Side-chain replacements in a minibinder against phosphoserine phosphatase

The starting design was a helical minibinder of 66 residues, set against a largely helical surface of an Actinomycetes phosphoserine phosphatase.

Target sequence: MPAPVIIYDLDGVITTRDTFTVFTAGQLCRRPLRLIPTVPVTVRRFFSRDEEYRRTSGLFIAGIALRGVDDRTFGRRVTDYGRRVGGSRAWIRSGTVDRIRRQKEQGATIVIATATERRLAAALLETAGVPYDLLSATEFTESPTGMQVADHRLGERKAESLRELGVDLAHAEFVTDSFTDLPTAREAGSVVLIGASVRTRRQFDNRGVRYSMEP

Starting design: MSELERELKELYEEIIRYGADDPDAAAAFVELLKLLAEFLESGGDFAEYVADVRRVVEEFRRRRAQ

Predicted structure:
Amino acid sequence: MPAPVIIYDLDGVITTRDTFTVFTAGQLCRRPLRLIPTVPVTVRRFFSRDEEYRRTSGLFIAGIALRGVDDRTFGRRVTDYGRRVGGSRAWIRSGTVDRIRRQKEQGATIVIATATERRLAAALLETAGVPYDLLSATEFTESPTGMQVADHRLGERKAESLRELGVDLAHAEFVTDSFTDLPTAREAGSVVLIGASVRTRRQFDNRGVRYSMEP
Amino acid sequence: MSELERELKELYEEIIRYGADDPDAAAAFVELLKLLAEFLESGGDFAEYVADVRRVVEEFRRRRAQ
Repeated sequence: MPAPVIIYDLDGVITTRDTFTVFTAGQLCRRPLRLIPTVPVTVRRFFSRDEEYRRTSGLFIAGIALRGVDDRTFGRRVTDYGRRVGGSRAWIRSGTVDRIRRQKEQGATIVIATATERRLAAALLETAGVPYDLLSATEFTESPTGMQVADHRLGERKAESLRELGVDLAHAEFVTDSFTDLPTAREAGSVVLIGASVRTRRQFDNRGVRYSMEP
Repeated sequence: MSELERELKELYEEIIRYGADDPDAAAAFVELLKLLAEFLESGGDFAEYVADVRRVVEEFRRRRAQ
């Protein structure tokens, strides 16, 4: 019998907040804030129903926050940040970590699928003591103007990247809190919601996605 | 500058001091940006906006003390 495969989103499921978005907003604190044109973009992001606009706005903010940052500096910052988050009882959903540990002890293959940057996610998971077998995470790369996204593993691209890693989505359990994950949720063998809002549950209901809920 | 403006500046400066390295400060900063967006869109009461900012900073102080 093949081992069960369980795929976990990171943000909102293992953590209580969106980790990379908070990181990039925090990096803006290194800049003279009155000269940064992020306020209008941030406002539109919070009120937009358009997922593509939200995604584009997040990348724009990251580009400003990471302008002139080389890969070595970025790597240190995201690793240090990940360790701080992973060590924080306020940031980590201990119930989710316990669930993952039990499943791993029972022989499951644990896959983490996240839009959070790879090095941040790895440092976070390892510090929090999350046992995992595979990590699919957003990749950033150095450019002449600073760090920029190279592979944003969100939405359809999240599902795509899991298939590229050889994950059989149709026979996997997918654990998420977010309607952004609809492409992965539709393909998954089963869906579990942890931390999902009433609005998110309604959105999945409206699309005919079956799910169970965990605390 | 008014007393409220001075308070607001000091509250923001406290969060900005730690925002790049402390995830709790970064999270507080995100909340400050949300409050600013709401204030700008509603044309709301400045004193109420400052009070909301004060609340966020007080919560940050509590978490930091733990």

The binder's second helix supplied most of the interface. At its beginning, P23 lay against target Y81, R84, V85 and W91, and D24 hydrogen-bonded to W91. Further along, A26 and V30 met target V22, F29 met target A25, C29 and L33, and K34, A37 and E41 met target F46, V43 and F47, respectively. I16 in the first helix and A20 and D21 in the connecting loop added further contacts. All structures and binding effects described here were computed and would need to be confirmed by experiment.

1. P23F+L33Q+L36V greatly reduced predicted binding. The design exchanged the proline beside target Y81 and W91 for a large aromatic ring, and altered leucines that had only grazed target T42 and V39. No reliable model of the complex emerged, and the loss could not be assigned to any one replacement. The starting design remained the running best.

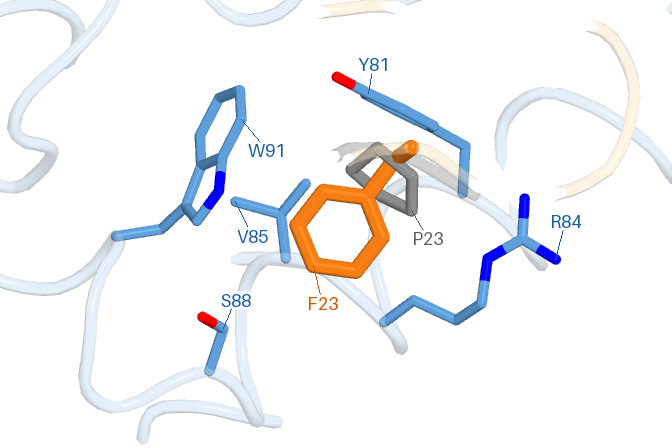
P23F beside target Y81, R84, V85 and W91, with the old side chain in gray, the new one in orange and target residues in blue. Only one of the repeated predictions is pictured each time, with dashes for its possible hydrogen bonds; the text counts only contacts that most of the models share.

2. A37M was predicted to be very harmful. The small methyl group of binder A37 had rested directly on target V43. Methionine is also nonpolar but much longer, so it may have held the helices apart, although the variant could not be placed well enough to confirm this.

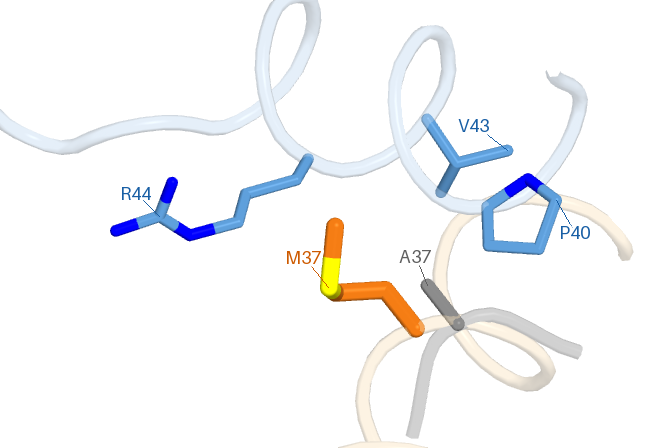
A37M with target P40, V43 and R44.

3. P23M was predicted to destabilize the complex severely. Proline had fitted against target Y81, R84, V85 and W91, whereas methionine gave no dependable arrangement. Proline restrains the backbone and suits the first turn of a helix, and a flexible hydrophobic chain was apparently a poor substitute for its rigid ring.

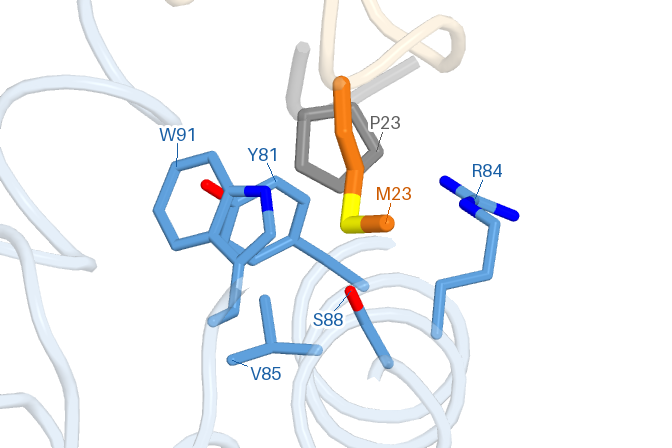
P23M among target Y81, R84, V85, S88 and W91.

4. With D24F, predicted binding was sharply reduced. Binder D24 had formed a hydrogen bond with target W91, whose indole NH is a natural partner for a carboxylate. A phenyl ring cannot make the same bond, which may explain why the binder's position became uncertain.

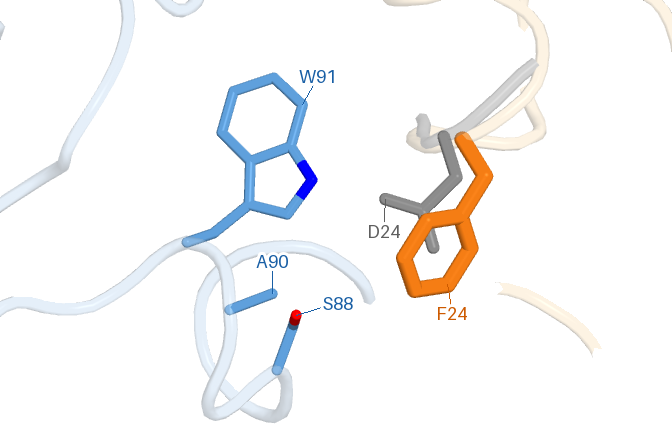
D24F laid onto the earlier design's pose, near target S88, A90 and W91.

5. D24K was predicted to be strongly harmful. Lysine kept the site polar, but it donates hydrogen bonds and could not take over as an acceptor for target W91. It also brought positive charge toward a target surface bearing several arginines. Both explanations remained inferences, since no credible bound structure was obtained.

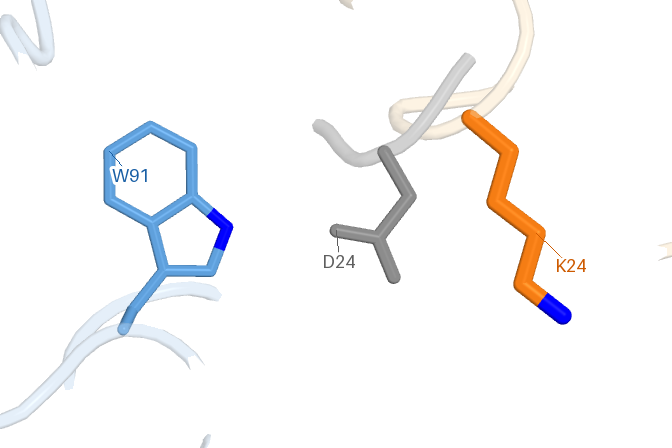
D24K beside target W91.

6. I16F+A26V+L36F was predicted to destabilize the complex greatly. Binder I16 had touched target C29, A26 had sat against V22, and L36 had just reached V39. Every replacement added bulk, making crowding plausible, but the unresolved complex did not show where it might have arisen.

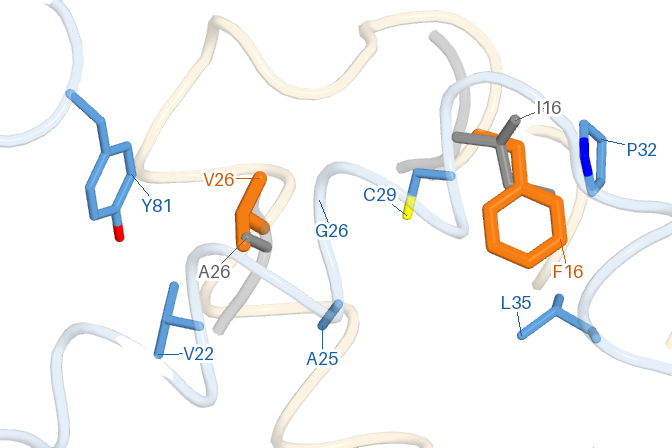
A26V and I16F with target V22, A25, G26, C29, P32 and L35.

7. F29Q reduced predicted binding by a wide margin. The binder's phenylalanine had covered a nonpolar patch formed by target A25, C29 and L33, and the variant had no well-defined placement. Glutamine probably suited this patch poorly, because burying an amide without hydrogen-bond partners is costly.

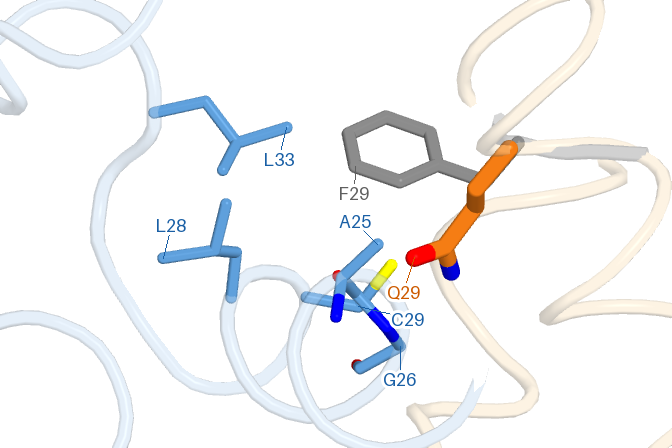
F29Q superimposed on the earlier design's pose, with target A25, C29 and L33.

8. P23D was predicted to be highly harmful. Aspartate often suits the beginning of a helix, and target R84 offered a nearby positive charge, yet no trustworthy complex resulted. The proline's nonpolar contact with target Y81, V85 and W91 seemed to matter more than either possible benefit.

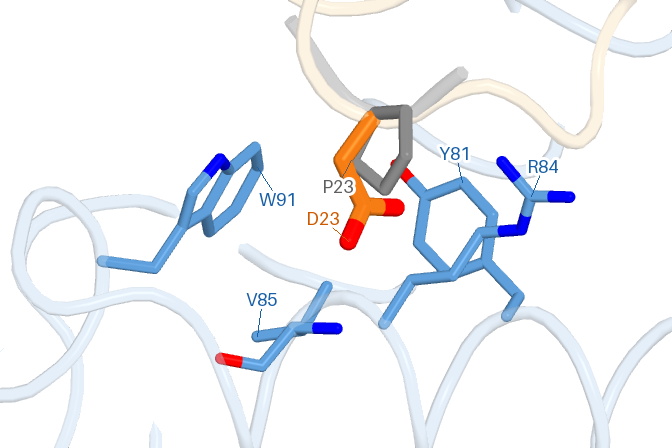
P23D laid onto the earlier design's pose, among target Y81, R84, V85 and W91.

9. E31D improved predicted binding. Binder E31 had made only glancing contact with target R17, whereas D31 formed a salt bridge with it. The charge was the same and the side chain one methylene shorter, suggesting that aspartate held its carboxylate in a better position with less flexibility to lose. This design became the running best.

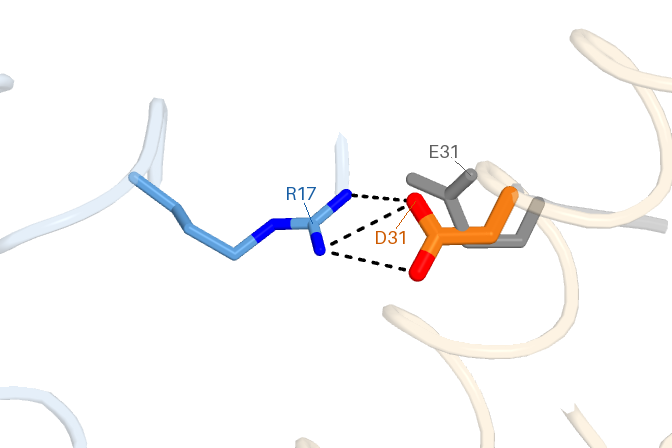
E31D beside target R17.

10. E3P+Y18R+P23F, added to E31D, was predicted to stabilize the complex. Binder positions 3 and 18 had no persistent target contact before or after. F23 kept the proline's partners and also reached target S88. Elsewhere, binder I16 gained target P32 and L35, A26 shifted from target V22 to A25, and F29 lost A25. A rigid aromatic ring could suit the neighbourhood of Y81 and W91 better than methionine or aspartate had. However, P23F was never tested alone and had fared badly with different companions in design 1, so the gain belonged to the combination. All three replacements were carried forward.

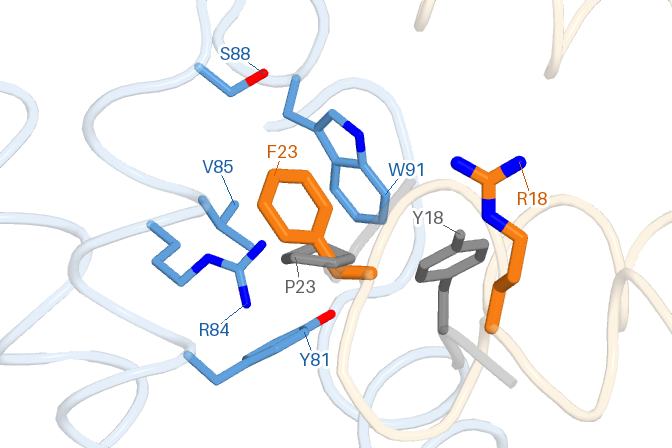
P23F and Y18R, shown with target Y81, R84, V85, S88 and W91.

11. L40F left predicted binding essentially unchanged. Phenylalanine settled against target V43, which leucine had only brushed, but binder A37 lost its contact with target F47. The gain and loss may have cancelled, and the running best kept L40.

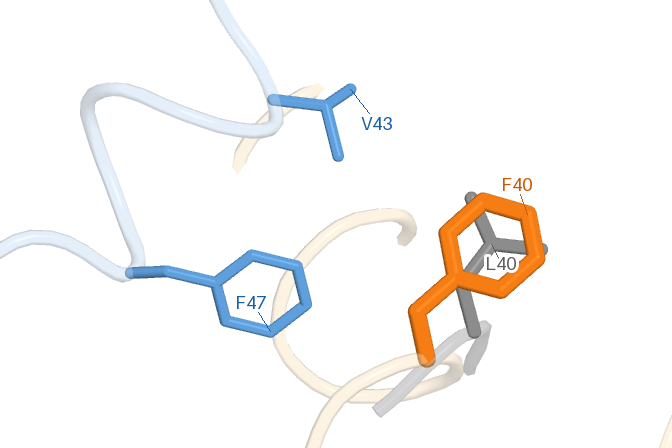
L40F with target V43 and F47.

12. D24T was predicted to destabilize the complex substantially. Threonine lost the hydrogen bond to target W91 and found no lasting contact in its place. Binder F23, A26 and A27 also parted from target V85, A25 and R17, respectively, although L40 gained V43. Together with D24F and D24K, this suggested that aspartate helped seat the whole beginning of the helix.

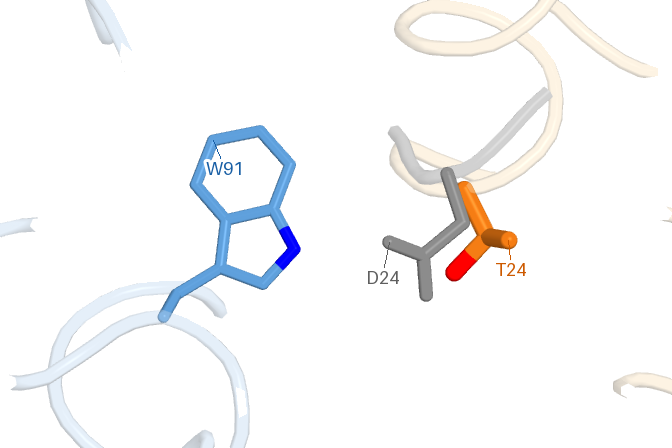
D24T beside target W91.

13. For G19A+A26V+K34E, predicted binding was greatly reduced. The design enlarged binder G19, at the edge of target G26 and C29, and binder A26, against target A25. It also reversed the charge of the residue lying on target F46. Without a reliable bound structure, the effects of size and charge could not be separated.

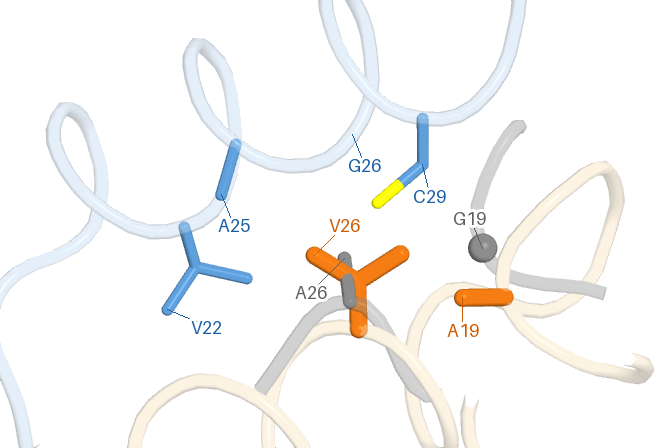
A26V and G19A with target V22, A25, G26 and C29.

14. F29L was predicted to be helpful. In the running best, binder F29 had touched target C29 and L35, and leucine retained only L35. Binder L40 gained target V43, while binder L33 lost target V39. These exchanges did not clearly explain the improvement. Unlike glutamine, leucine preserved a nonpolar surface, and its smaller size may have eased the fit. F29L joined the running best.

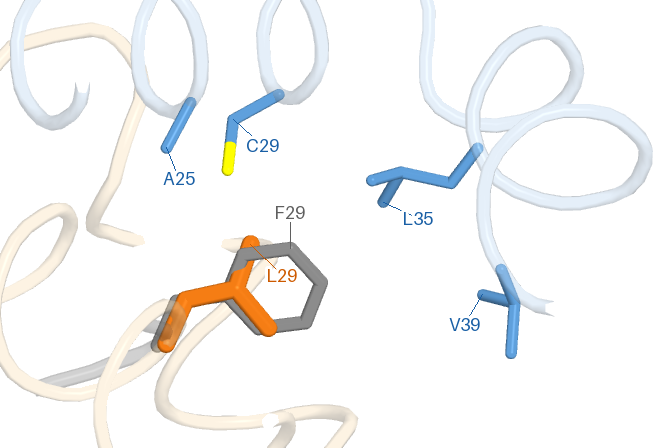
F29L among target A25, C29, L35 and V39.

15. A26N reduced predicted binding. Asparagine traded the alanine's contact with target A25 for V22 and G26, and hydrogen-bonded to target Y81. Binder D21 gained a salt bridge to target R30 and contact with R84, and L29 reached A25. However, binder A20, A27 and L33 lost their packing against target C29, R17 and T42, respectively. The new polar bonds apparently did not repay the disturbance caused by a larger side chain.

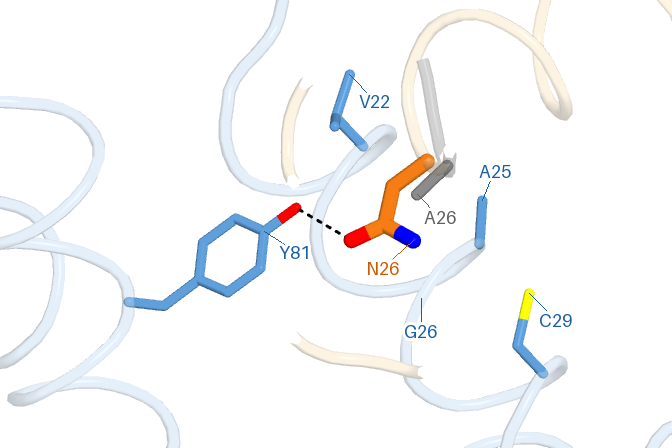
A26N with target V22, A25, G26, C29 and Y81.

16. A26V was predicted to be severely harmful. Alanine had fitted against target A25, but with valine the binder could not be placed reliably. Valine branches close to the backbone and favors helices less than alanine, so it probably suited this tight spot poorly. It might also have contributed to the losses in designs 6 and 13, although their backgrounds differed.

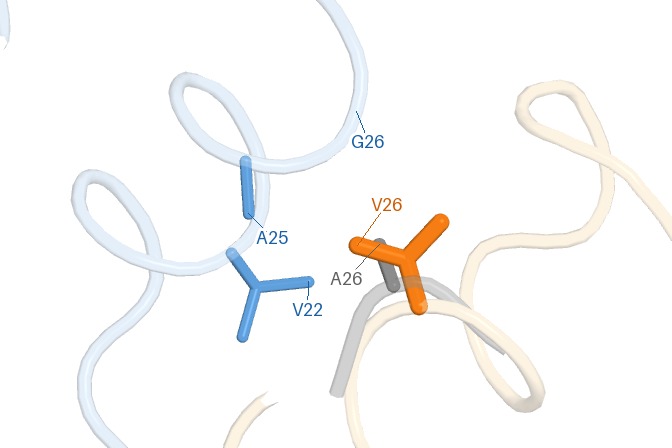
A26V beside target V22, A25 and G26.

17. G19N was predicted to destabilize the complex strongly. Binder G19, at the end of the first helix, had scarcely touched target G26 and C29, so its contacts offered little explanation, and the variant's binding geometry was uncertain. Glycine may have left necessary clearance or allowed the backbone to turn into the loop.

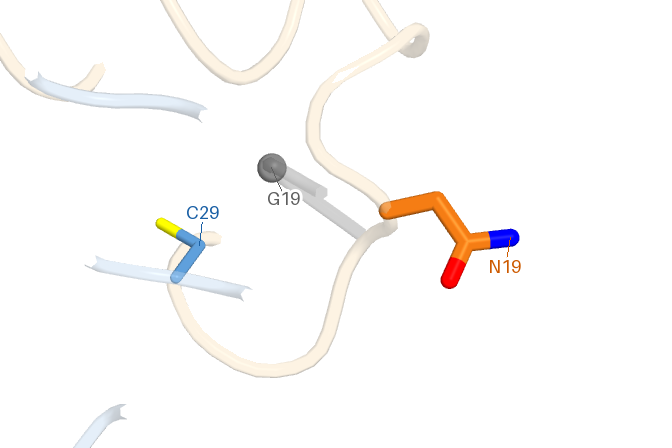
G19N superimposed on the earlier design's pose, near target C29.

The best design overall was design 14, carrying E3P+Y18R+P23F+F29L+E31D. Its predicted binding was greatly improved over the start, and its interface was modelled with confidence.

Final design: MSPLERELKELYEEIIRRGADDFDAAAALVDLLKLLAEFLESGGDFAEYVADVRRVVEEFRRRRAQ

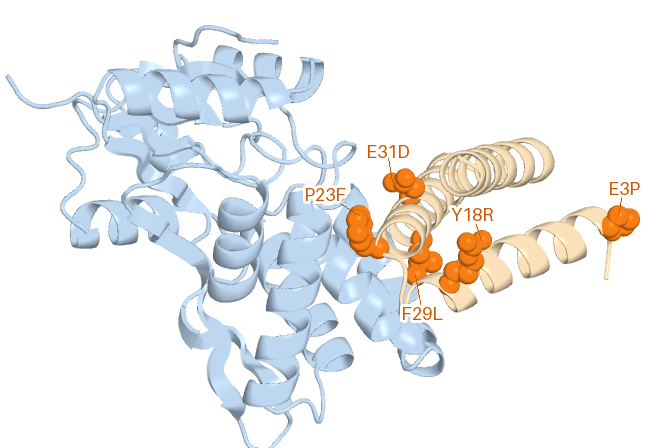
The whole final complex, with the target in pale blue, the binder in pale orange and side chains that differ from the start as orange spheres.

Against this target, the predictions favor a helix that combines nonpolar packing with precisely placed aspartates. Binder D24 hydrogen-bonds to target W91, and D31 pairs with target R17. Binder F23 lies against target Y81, R84, V85, S88 and W91, though its benefit was seen only in combination. At binder position 29, facing target L35, the preference is for a moderate hydrophobic side chain such as leucine. Where the helices approach closely, alanine is favored, with binder A26 against target A25 and A37 against target V43, F46 and F47. Binder I16, A27, V30, L33, L36 and L40 extend the nonpolar surface, although their individual requirements were little explored.

The predictions disfavor added bulk at binder positions 26 and 37, replacement of G19 or D24, methionine or aspartate at position 23, and a polar amide at position 29. They also suggest that a new contact is worth little if making it unseats the neighbouring residues.